Designing a minibinder against firefly lysozyme

The target is lysozyme from Lampyrinae: MLKHVLLFVLFNLFYTSTLSKKFDIPVSVRCINCICQAATACNSKDGCRGETCGPFGISREYWIQSGRPTVNRLKPDDPESFLKCANDFYCSYFAIQKYMEKNTRDCNGDSKIDCDDFVAIHKLGRENCTQQLPESYAERYDYCQSVISD

The starting design is a 72-residue minibinder: NEEAEKIIKTMDKLFEKFEEKMEKLEEKEEGEGDDDDDEIDEEYRKFMQSIREQLSELFKKLNALYKEKKKQ

Folding the sequences together gives this model.
Amino acid sequence: MLKHVLLFVLFNLFYTSTLSKKFDIPVSVRCINCICQAATACNSKDGCRGETCGPFGISREYWIQSGRPTVNRLKPDDPESFLKCANDFYCSYFAIQKYMEKNTRDCNGDSKIDCDDFVAIHKLGRENCTQQLPESYAERYDYCQSVISD
Amino acid sequence: NEEAEKIIKTMDKLFEKFEEKMEKLEEKEEGEGDDDDDEIDEEYRKFMQSIREQLSELFKKLNALYKEKKKQ
């Protein structure tokens, strides 16, 4: 009896320790910063340009697919939840991570999943991420990459 | 380049601290019979406010670095 309980406890401690590593953040912090630069030049000014809001330029549909993360314990159905999340660096970072968990794709055909794919998915969506990025979006992304260096 | 690298490493550490804190808060919620959800909620709010402030400052520093490098 006692030996089986001890083995079970040790087994669970070992598994929880190895399984506690984070596997659900597909987008590196480097990439997050370059998505920010591509989308808005990382402008922290609150507000929206058309249907996209915040420093990462996310839409309500994007936010819904990310699982509707919120700030200040707002309910997802609160009419302010999308806007407040999109304008918060952390909430929108989390939304990007959750969005990419569900929408990762090799967009440029190089058999790799990296920031080139994430920035395309972020701007164009998974379905259209093989299309060419708008010129200014691509220019800000490329410049950010040159400053940060992979 | 080196300045950007340091800022990014600081952001990585900040996100690691957040993950650790969220794991601890989830453990308290799940099964230990925590006796005051308001106390956990206040701890969460204070922690999240601190994270938001630090992250905002780090993004501002990195954005300033990008603007400085662009002038060169």
């Amino acid at each position: 009896m006692l030996k089986h309980v001890l083995l079970f406890v040790l087994f669970n401690l070992f598994y929880t320790s190895t399984l506690s590593k984070k596997f659900d953040i597909p987008v590196s912090v480097r990439c997050i910063n370059c998505i920010c630069q591509a989308a808005t030049a990382c402008n922290s000014k609150d507000g929206c340009r058309g249907e996209t809001c915040g420093p990462f330029g996310i839409s309500r549909e994007y936010w819904i697919q990310s699982g509707r993360p919120t700030v200040n314990r707002l309910k997802p159905d609160d009419p302010e939840s999308f806007l407040k999340c999109a304008n918060d660096f952390y909430c929108s970072y989390f939304a990007i991570q959750k969005y990419m968990e569900k929408n990762t794709r090799d967009c440029n055909g190089d058999s790799k999943i990296d920031c080139d794919d994430f920035v395309a998915i972020h701007k164009l969506g998974r379905e259209n991420c093989t299309q060419q990025l708008p010129e200014s979006y691509a220019e800000r992304y490329d410049y950010c990459q040159s400053v940060i260096s992979d | 380049n080196e300045e950007a690298e340091k800022i990014i490493k600081t952001m990585d550490k900040l996100f690691e601290k957040f993950e650790e804190k969220m794991e601890k808060l989830e453990e308290k919620e799940e099964g230990e019979g925590d006796d005051d959800d308001d106390e956990i909620d206040e701890e969460y709010r204070k922690f999240m406010q601190s994270i938001r402030e630090q992250l905002s400052e780090l993004f501002k520093k990195l954005n300033a670095l990008y603007k400085e490098k662009k002038k060169q």

Every structure and binding outcome here comes from computation rather than experimental measurement.

The predicted effect of F15R + R52E is that binding gets weaker. In the starting binder, F15 on helix 1 rests against the target's V29, Y90 and Y93, while R52 on helix 2 forms a salt bridge with the target's D88. The mutant has no reliable bound structure. Burying a charge or setting two acids face to face could each be responsible. The starting sequence remains the working design.

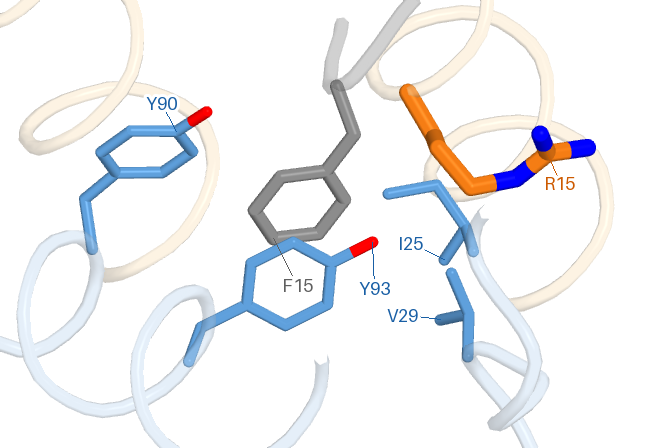
F15R beside target residues V29, Y90 and Y93, with the old side chain gray, the new one orange and the target's residues blue. Here and below, any dashes link polar atoms that lie close in one sampled model; the text goes by what most predictions agree on, which may be fewer bonds.

Mutant E19K + R52M shows a predicted loss in affinity and is dropped. E19 on helix 1 only grazes the target's K22 and I25, and a lysine there may repel the former. Methionine at 52 cannot keep the salt bridge to target D88. The mutant's placement is uncertain, so both explanations are inferences.

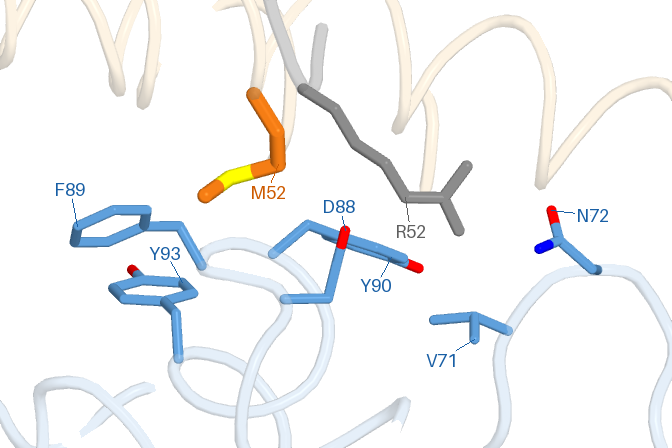
R52M with target residues V71, D88, F89 and Y90.

The computed affinity of F15Y + F18L comes out about even with the working design, so neither substitution is kept. On helix 1, tyrosine 15 preserves the contacts with target V29, Y90 and Y93, and leucine 18 still reaches target Y90. Both positions seem to tolerate these modest changes.

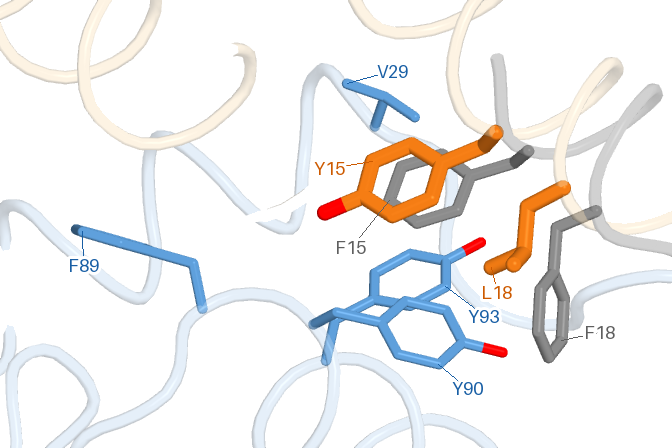
F15Y + F18L with target residues V29, Y90 and Y93.

Against the working design, L55D + F59Y likely loses on binding. On helix 2, L55 covers the target's F89 and Y90, and F59 meets its N33, C42 and F89. No convincing complex emerges for the mutant. Aspartate is probably costly to bury against aromatic rings, though the added hydroxyl at 59 may also interfere.

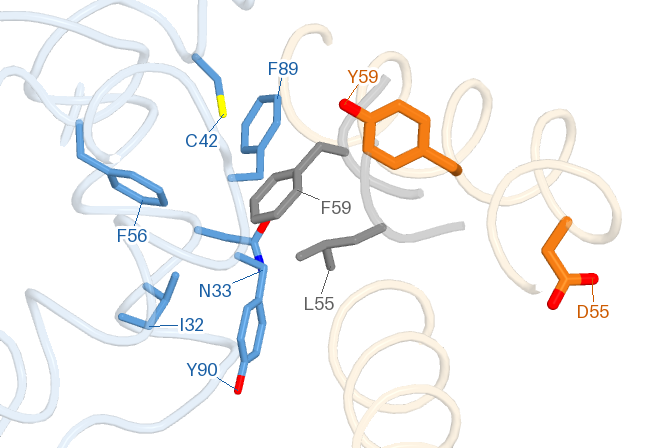
L55D + F59Y laid onto the earlier design's pose, near target residues N33, C42, F89 and Y90.

E19D + S56N is predicted to make a superior binder, and this mutant becomes the working design. Where E19 made only glancing contact, the shorter D19 hydrogen-bonds to target Y90. On helix 2, N56 lies against target F89, whereas serine had no consistent partner. The binder's Y44 also gains a hydrogen bond to the backbone of target N72. Either substitution could supply the benefit.

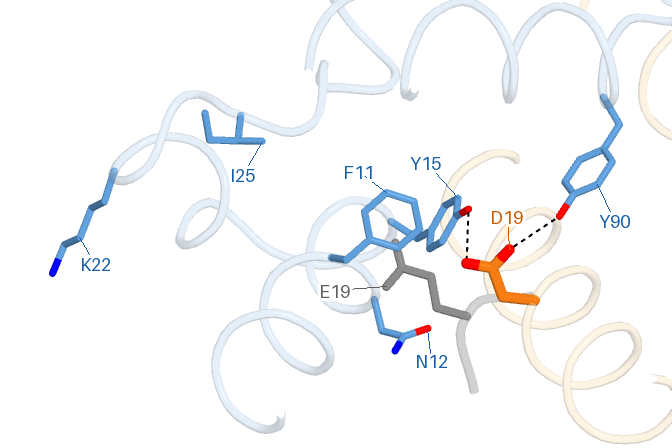
E19D with target residues K22, I25 and Y90.

I8V + R45Q likely disfavors complex formation and is set aside. I8 on helix 1 nestles among the target's V29, R30 and I148, while R45 on helix 2 just brushes its N72. The mutant cannot be placed with confidence. Valine may underfill the space isoleucine occupies, but losing the arginine could matter too.

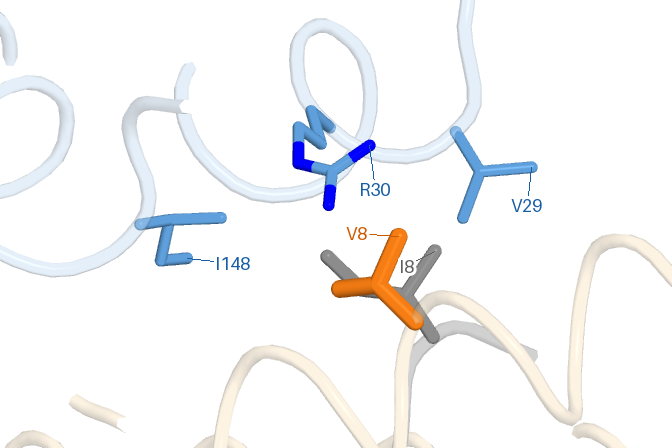
I8V with target residues V29, R30 and I148.

D12M + M22L is predicted to weaken binding, so the working design stands. Both positions are on helix 1, where D12 leans on target V29 and M22 lightly touches target Y90. The mutant yields no dependable binding geometry, and these sparse contacts do not explain why.

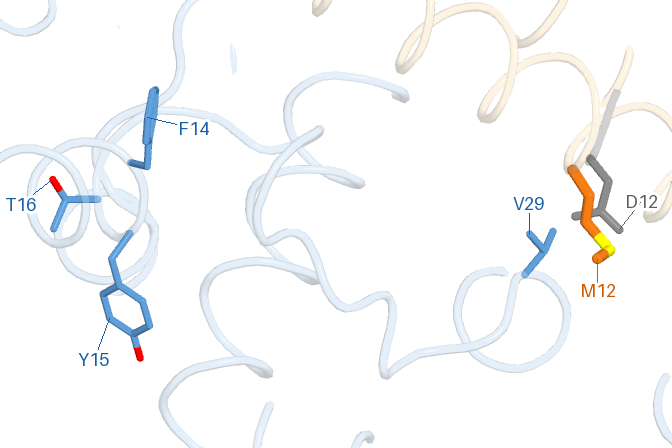
D12M with target residues F14, Y15, T16 and V29.

Mutant K46D + M48Y brings a large gain in predicted affinity, and both helix 2 substitutions are carried forward. M48 only skimmed the target's N72, D88 and Y90. Tyrosine fits against target V71, D88, Y90 and C91 and hydrogen-bonds to the backbone of T70. Among other shifts, the binder's D19 gains a hydrogen bond to target Y93, while Y44 loses its bond to target N72. Position 46 has no lasting contact before or after, so a ring with a polar tip at 48 is the likelier cause, although it is not tested alone.

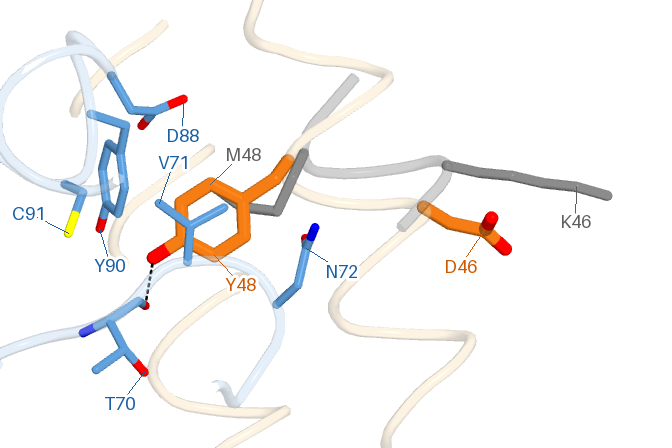
K46D + M48Y with target residues T70, V71, D88, Y90 and C91.

The modelled affinity of F47Q + Y48F comes out far behind the working design, with no trustworthy bound arrangement. F47 on helix 2 sits against target Y90, and glutamine replaces that ring with a polar group. Phenylalanine at 48 lacks the hydroxyl needed to bond to the backbone of target T70. Either loss could account for the result.

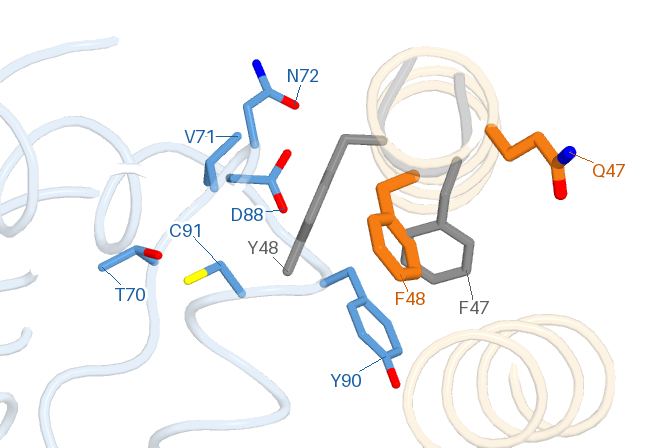
F47Q + Y48F overlaid on the earlier design's pose, with target residues T70, V71, D88 and Y90.

Against the working design, L62F likely loses on binding by a wide margin. L62 on helix 2 contacts target N33, and this substitution alone leaves the complex poorly defined. The larger, more rigid ring probably does not fit the space that leucine fills.

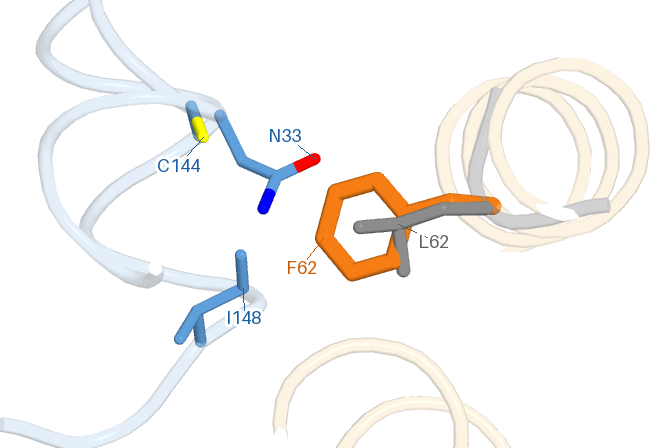
L62F laid onto the earlier design's pose, near target residues N33, C144 and I148.

E5R is expected to make the binder superior to the working design, and it is adopted. E5 on helix 1 formed a salt bridge with target R30. Arginine gives that up to lie along target I148 and hydrogen-bond to the backbone of I148, S149 and D150. Its long, positive side chain seems well suited to the carbonyl oxygens at the end of the target chain. Elsewhere, the binder's Y66 gains a hydrogen bond to target N33 and loses contact with I148.

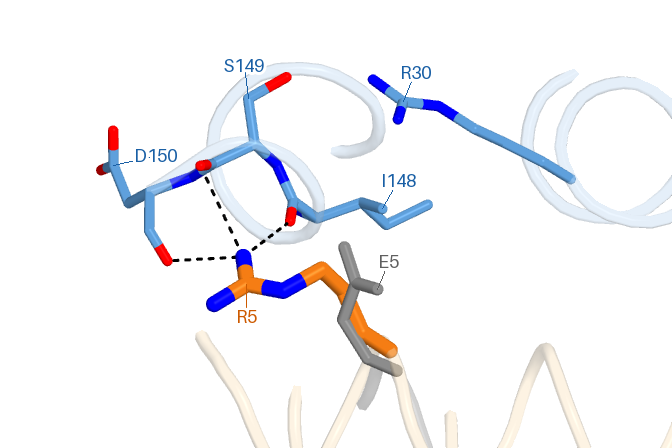
E5R with target residues R30, I148, S149 and D150.

E27R + Y44F is predicted to strongly disfavor complex formation and is discarded. E27 on helix 1 has no regular target partner, while Y44 on helix 2 rests on target N72 and R73. The mutant finds no clear binding position. The missing hydroxyl or the charge reversal may be to blame, but the contacts cannot settle it.

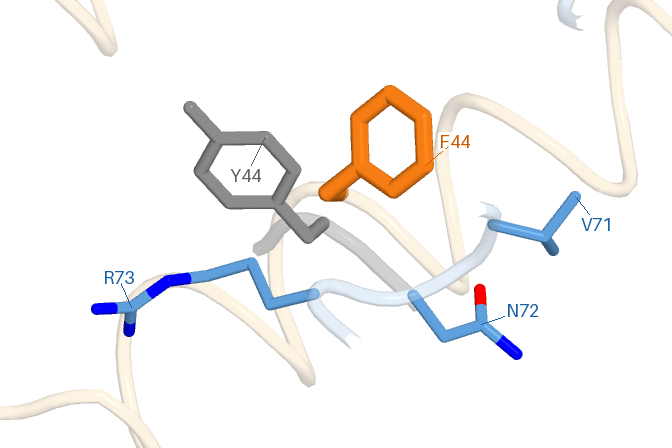
Y44F overlaid on the earlier design's pose, with target residues V71, N72 and R73.

The predicted effect of D12K + E30A is that binding gets much weaker, and no reliable complex is obtained. On helix 1, D12 touches target V29, while E30 makes no sustained contact. As with the earlier methionine, replacing D12 accompanies a setback. That hints at a preference for a short or acidic residue, though each case includes a second substitution.

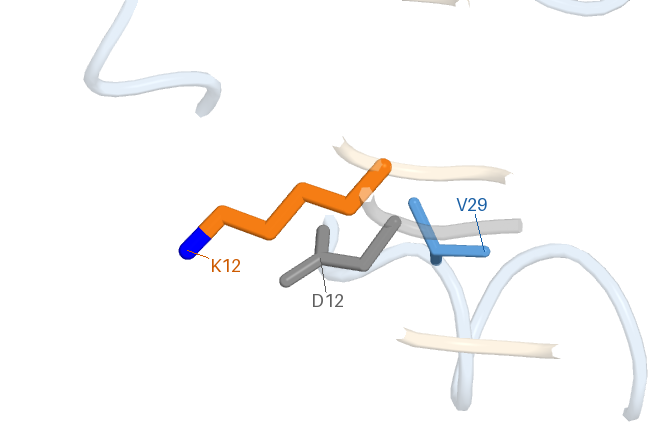
D12K beside target residue V29.

Mutant N1S + D37A shows a computed gain in affinity and becomes the working design. At the binder's N-terminus, serine keeps the backbone-to-backbone hydrogen bonds with target V147 and D150 but sheds asparagine's packing against V147. The binder's A4 now meets target I148. Position 37 on helix 2 only grazes target R73 either way. A smaller first residue may let the helix settle closer, but these subtle changes leave the cause open.

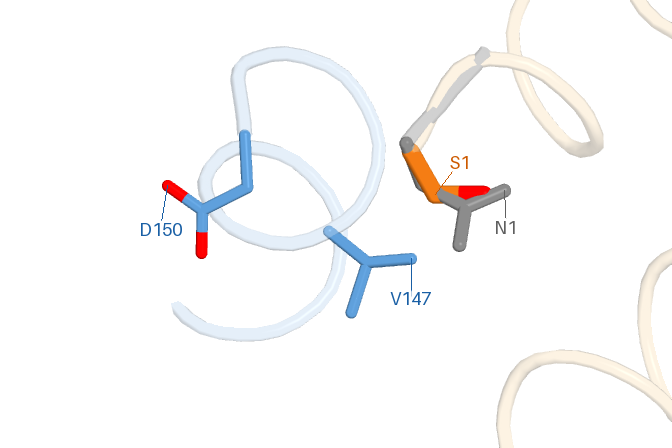
N1S with target residues V147 and D150.

The predicted affinity of M11Q + R45E falls behind that of the working design. On helix 1, Q11 keeps methionine's contact with target V29 and adds a hydrogen bond to N33. However, E45 only brushes target N72 and R73, whereas R45 had come to rest against N72. The binder's I40 and F47 lose their contacts with target R73 and Y90, respectively, and Y48 switches its hydrogen bond from target T70 to D88. The new bonds apparently do not repay the loosening of helix 2.

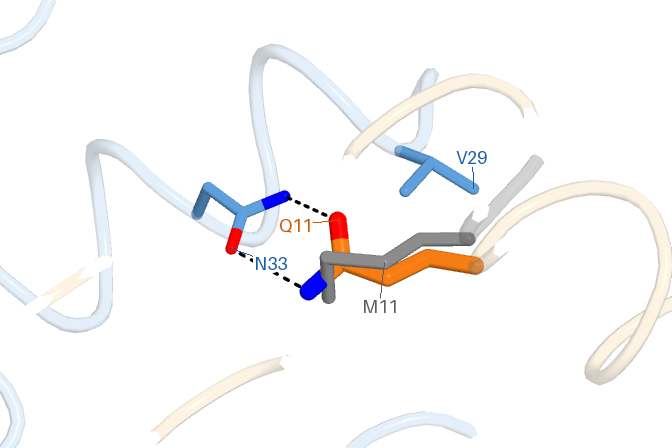
M11Q with target residues V29 and N33.

Against the working design, M11R + E27L likely loses heavily on binding, and how the mutant would sit is unclear. Arginine puts a charge where M11 meets the hydrophobic V29 of the target, close to its positive R30. That is a plausible mismatch, although replacing E27 could contribute despite its lack of target contacts.

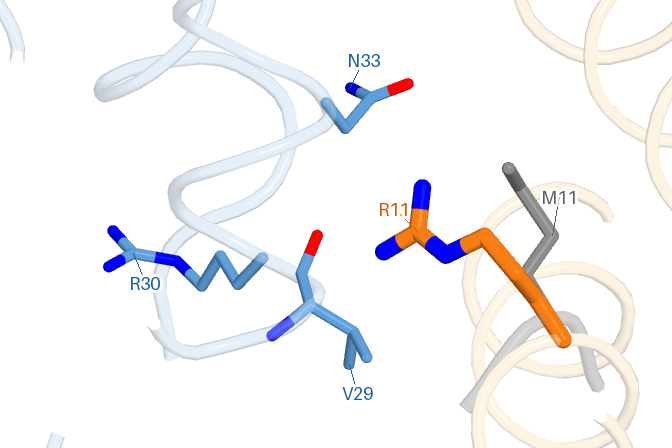
M11R with target residues V29, R30 and N33.

F15L + K60H is predicted to make a far inferior binder. Leucine 15 still touches target Y90 and Y93 but no longer reaches V29. The binder's D19 also loses its hold on target Y93, and M22 parts from target F23. Position 60 on helix 2 has no stable contact in either form. Since tyrosine was tolerated at 15, an aromatic ring may be needed to span this patch.

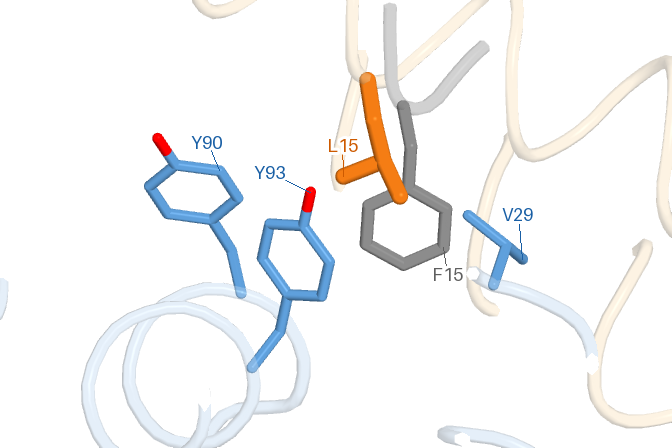
F15L with target residues V29, Y90 and Y93.

S1I + L55V likely disfavors complex formation by a large margin, leaving no credible bound structure. A bulky first residue may disturb the backbone bonds to target V147 and D150, while the shorter valine at 55 may fall short of target F89 and Y90. Neither substitution is kept.

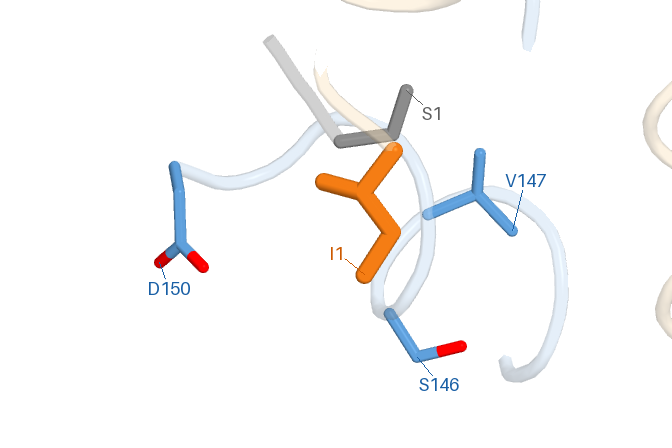
S1I with target residues S146, V147 and D150.

The best design overall carries N1S + E5R + E19D + D37A + K46D + M48Y + S56N. It is predicted to bind far better than the starting design, and its interface is modelled with confidence.

Its sequence is: SEEARKIIKTMDKLFEKFDEKMEKLEEKEEGEGDDDADEIDEEYRDFYQSIREQLNELFKKLNALYKEKKKQ

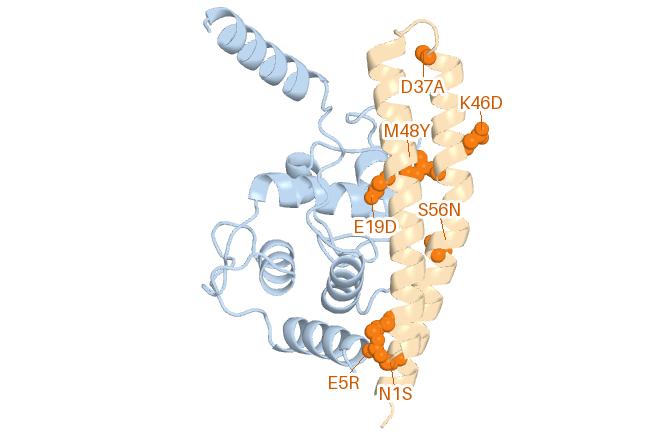
The whole final complex, with the target pale blue, the binder pale orange and the side chains that differ from the start as orange spheres.

The predictions favor a binder that surrounds the target's F89, Y90 and Y93 with hydrophobic side chains. That means an aromatic ring at binder position 15, phenylalanine or leucine at 18, and F47, I51, L55 and F59 along helix 2. At the rim of this patch, the binder's D19 hydrogen-bonds to both target tyrosines and N56 adds packing. Nearby, binder I8 and M11 cover the region around target V29, R30 and I148.

They also favor hydrogen bonds to the target's backbone: tyrosine at binder position 48 for T70, and arginine at 5 with a small residue at 1 for the target's C-terminal end. The binder's N63 and Y66, never varied, add hydrogen bonds to target Q37 and N33.

The predictions argue against a bulky ring at binder position 62, charged or smaller residues at 15 and 55, polar replacements at 11 and 47, and trimming I8. They also suggest keeping D12, R45, R52 and the hydroxyls of Y44 and Y48. Only the lessons at positions 5 and 62 come from single substitutions, so the rest are more tentative.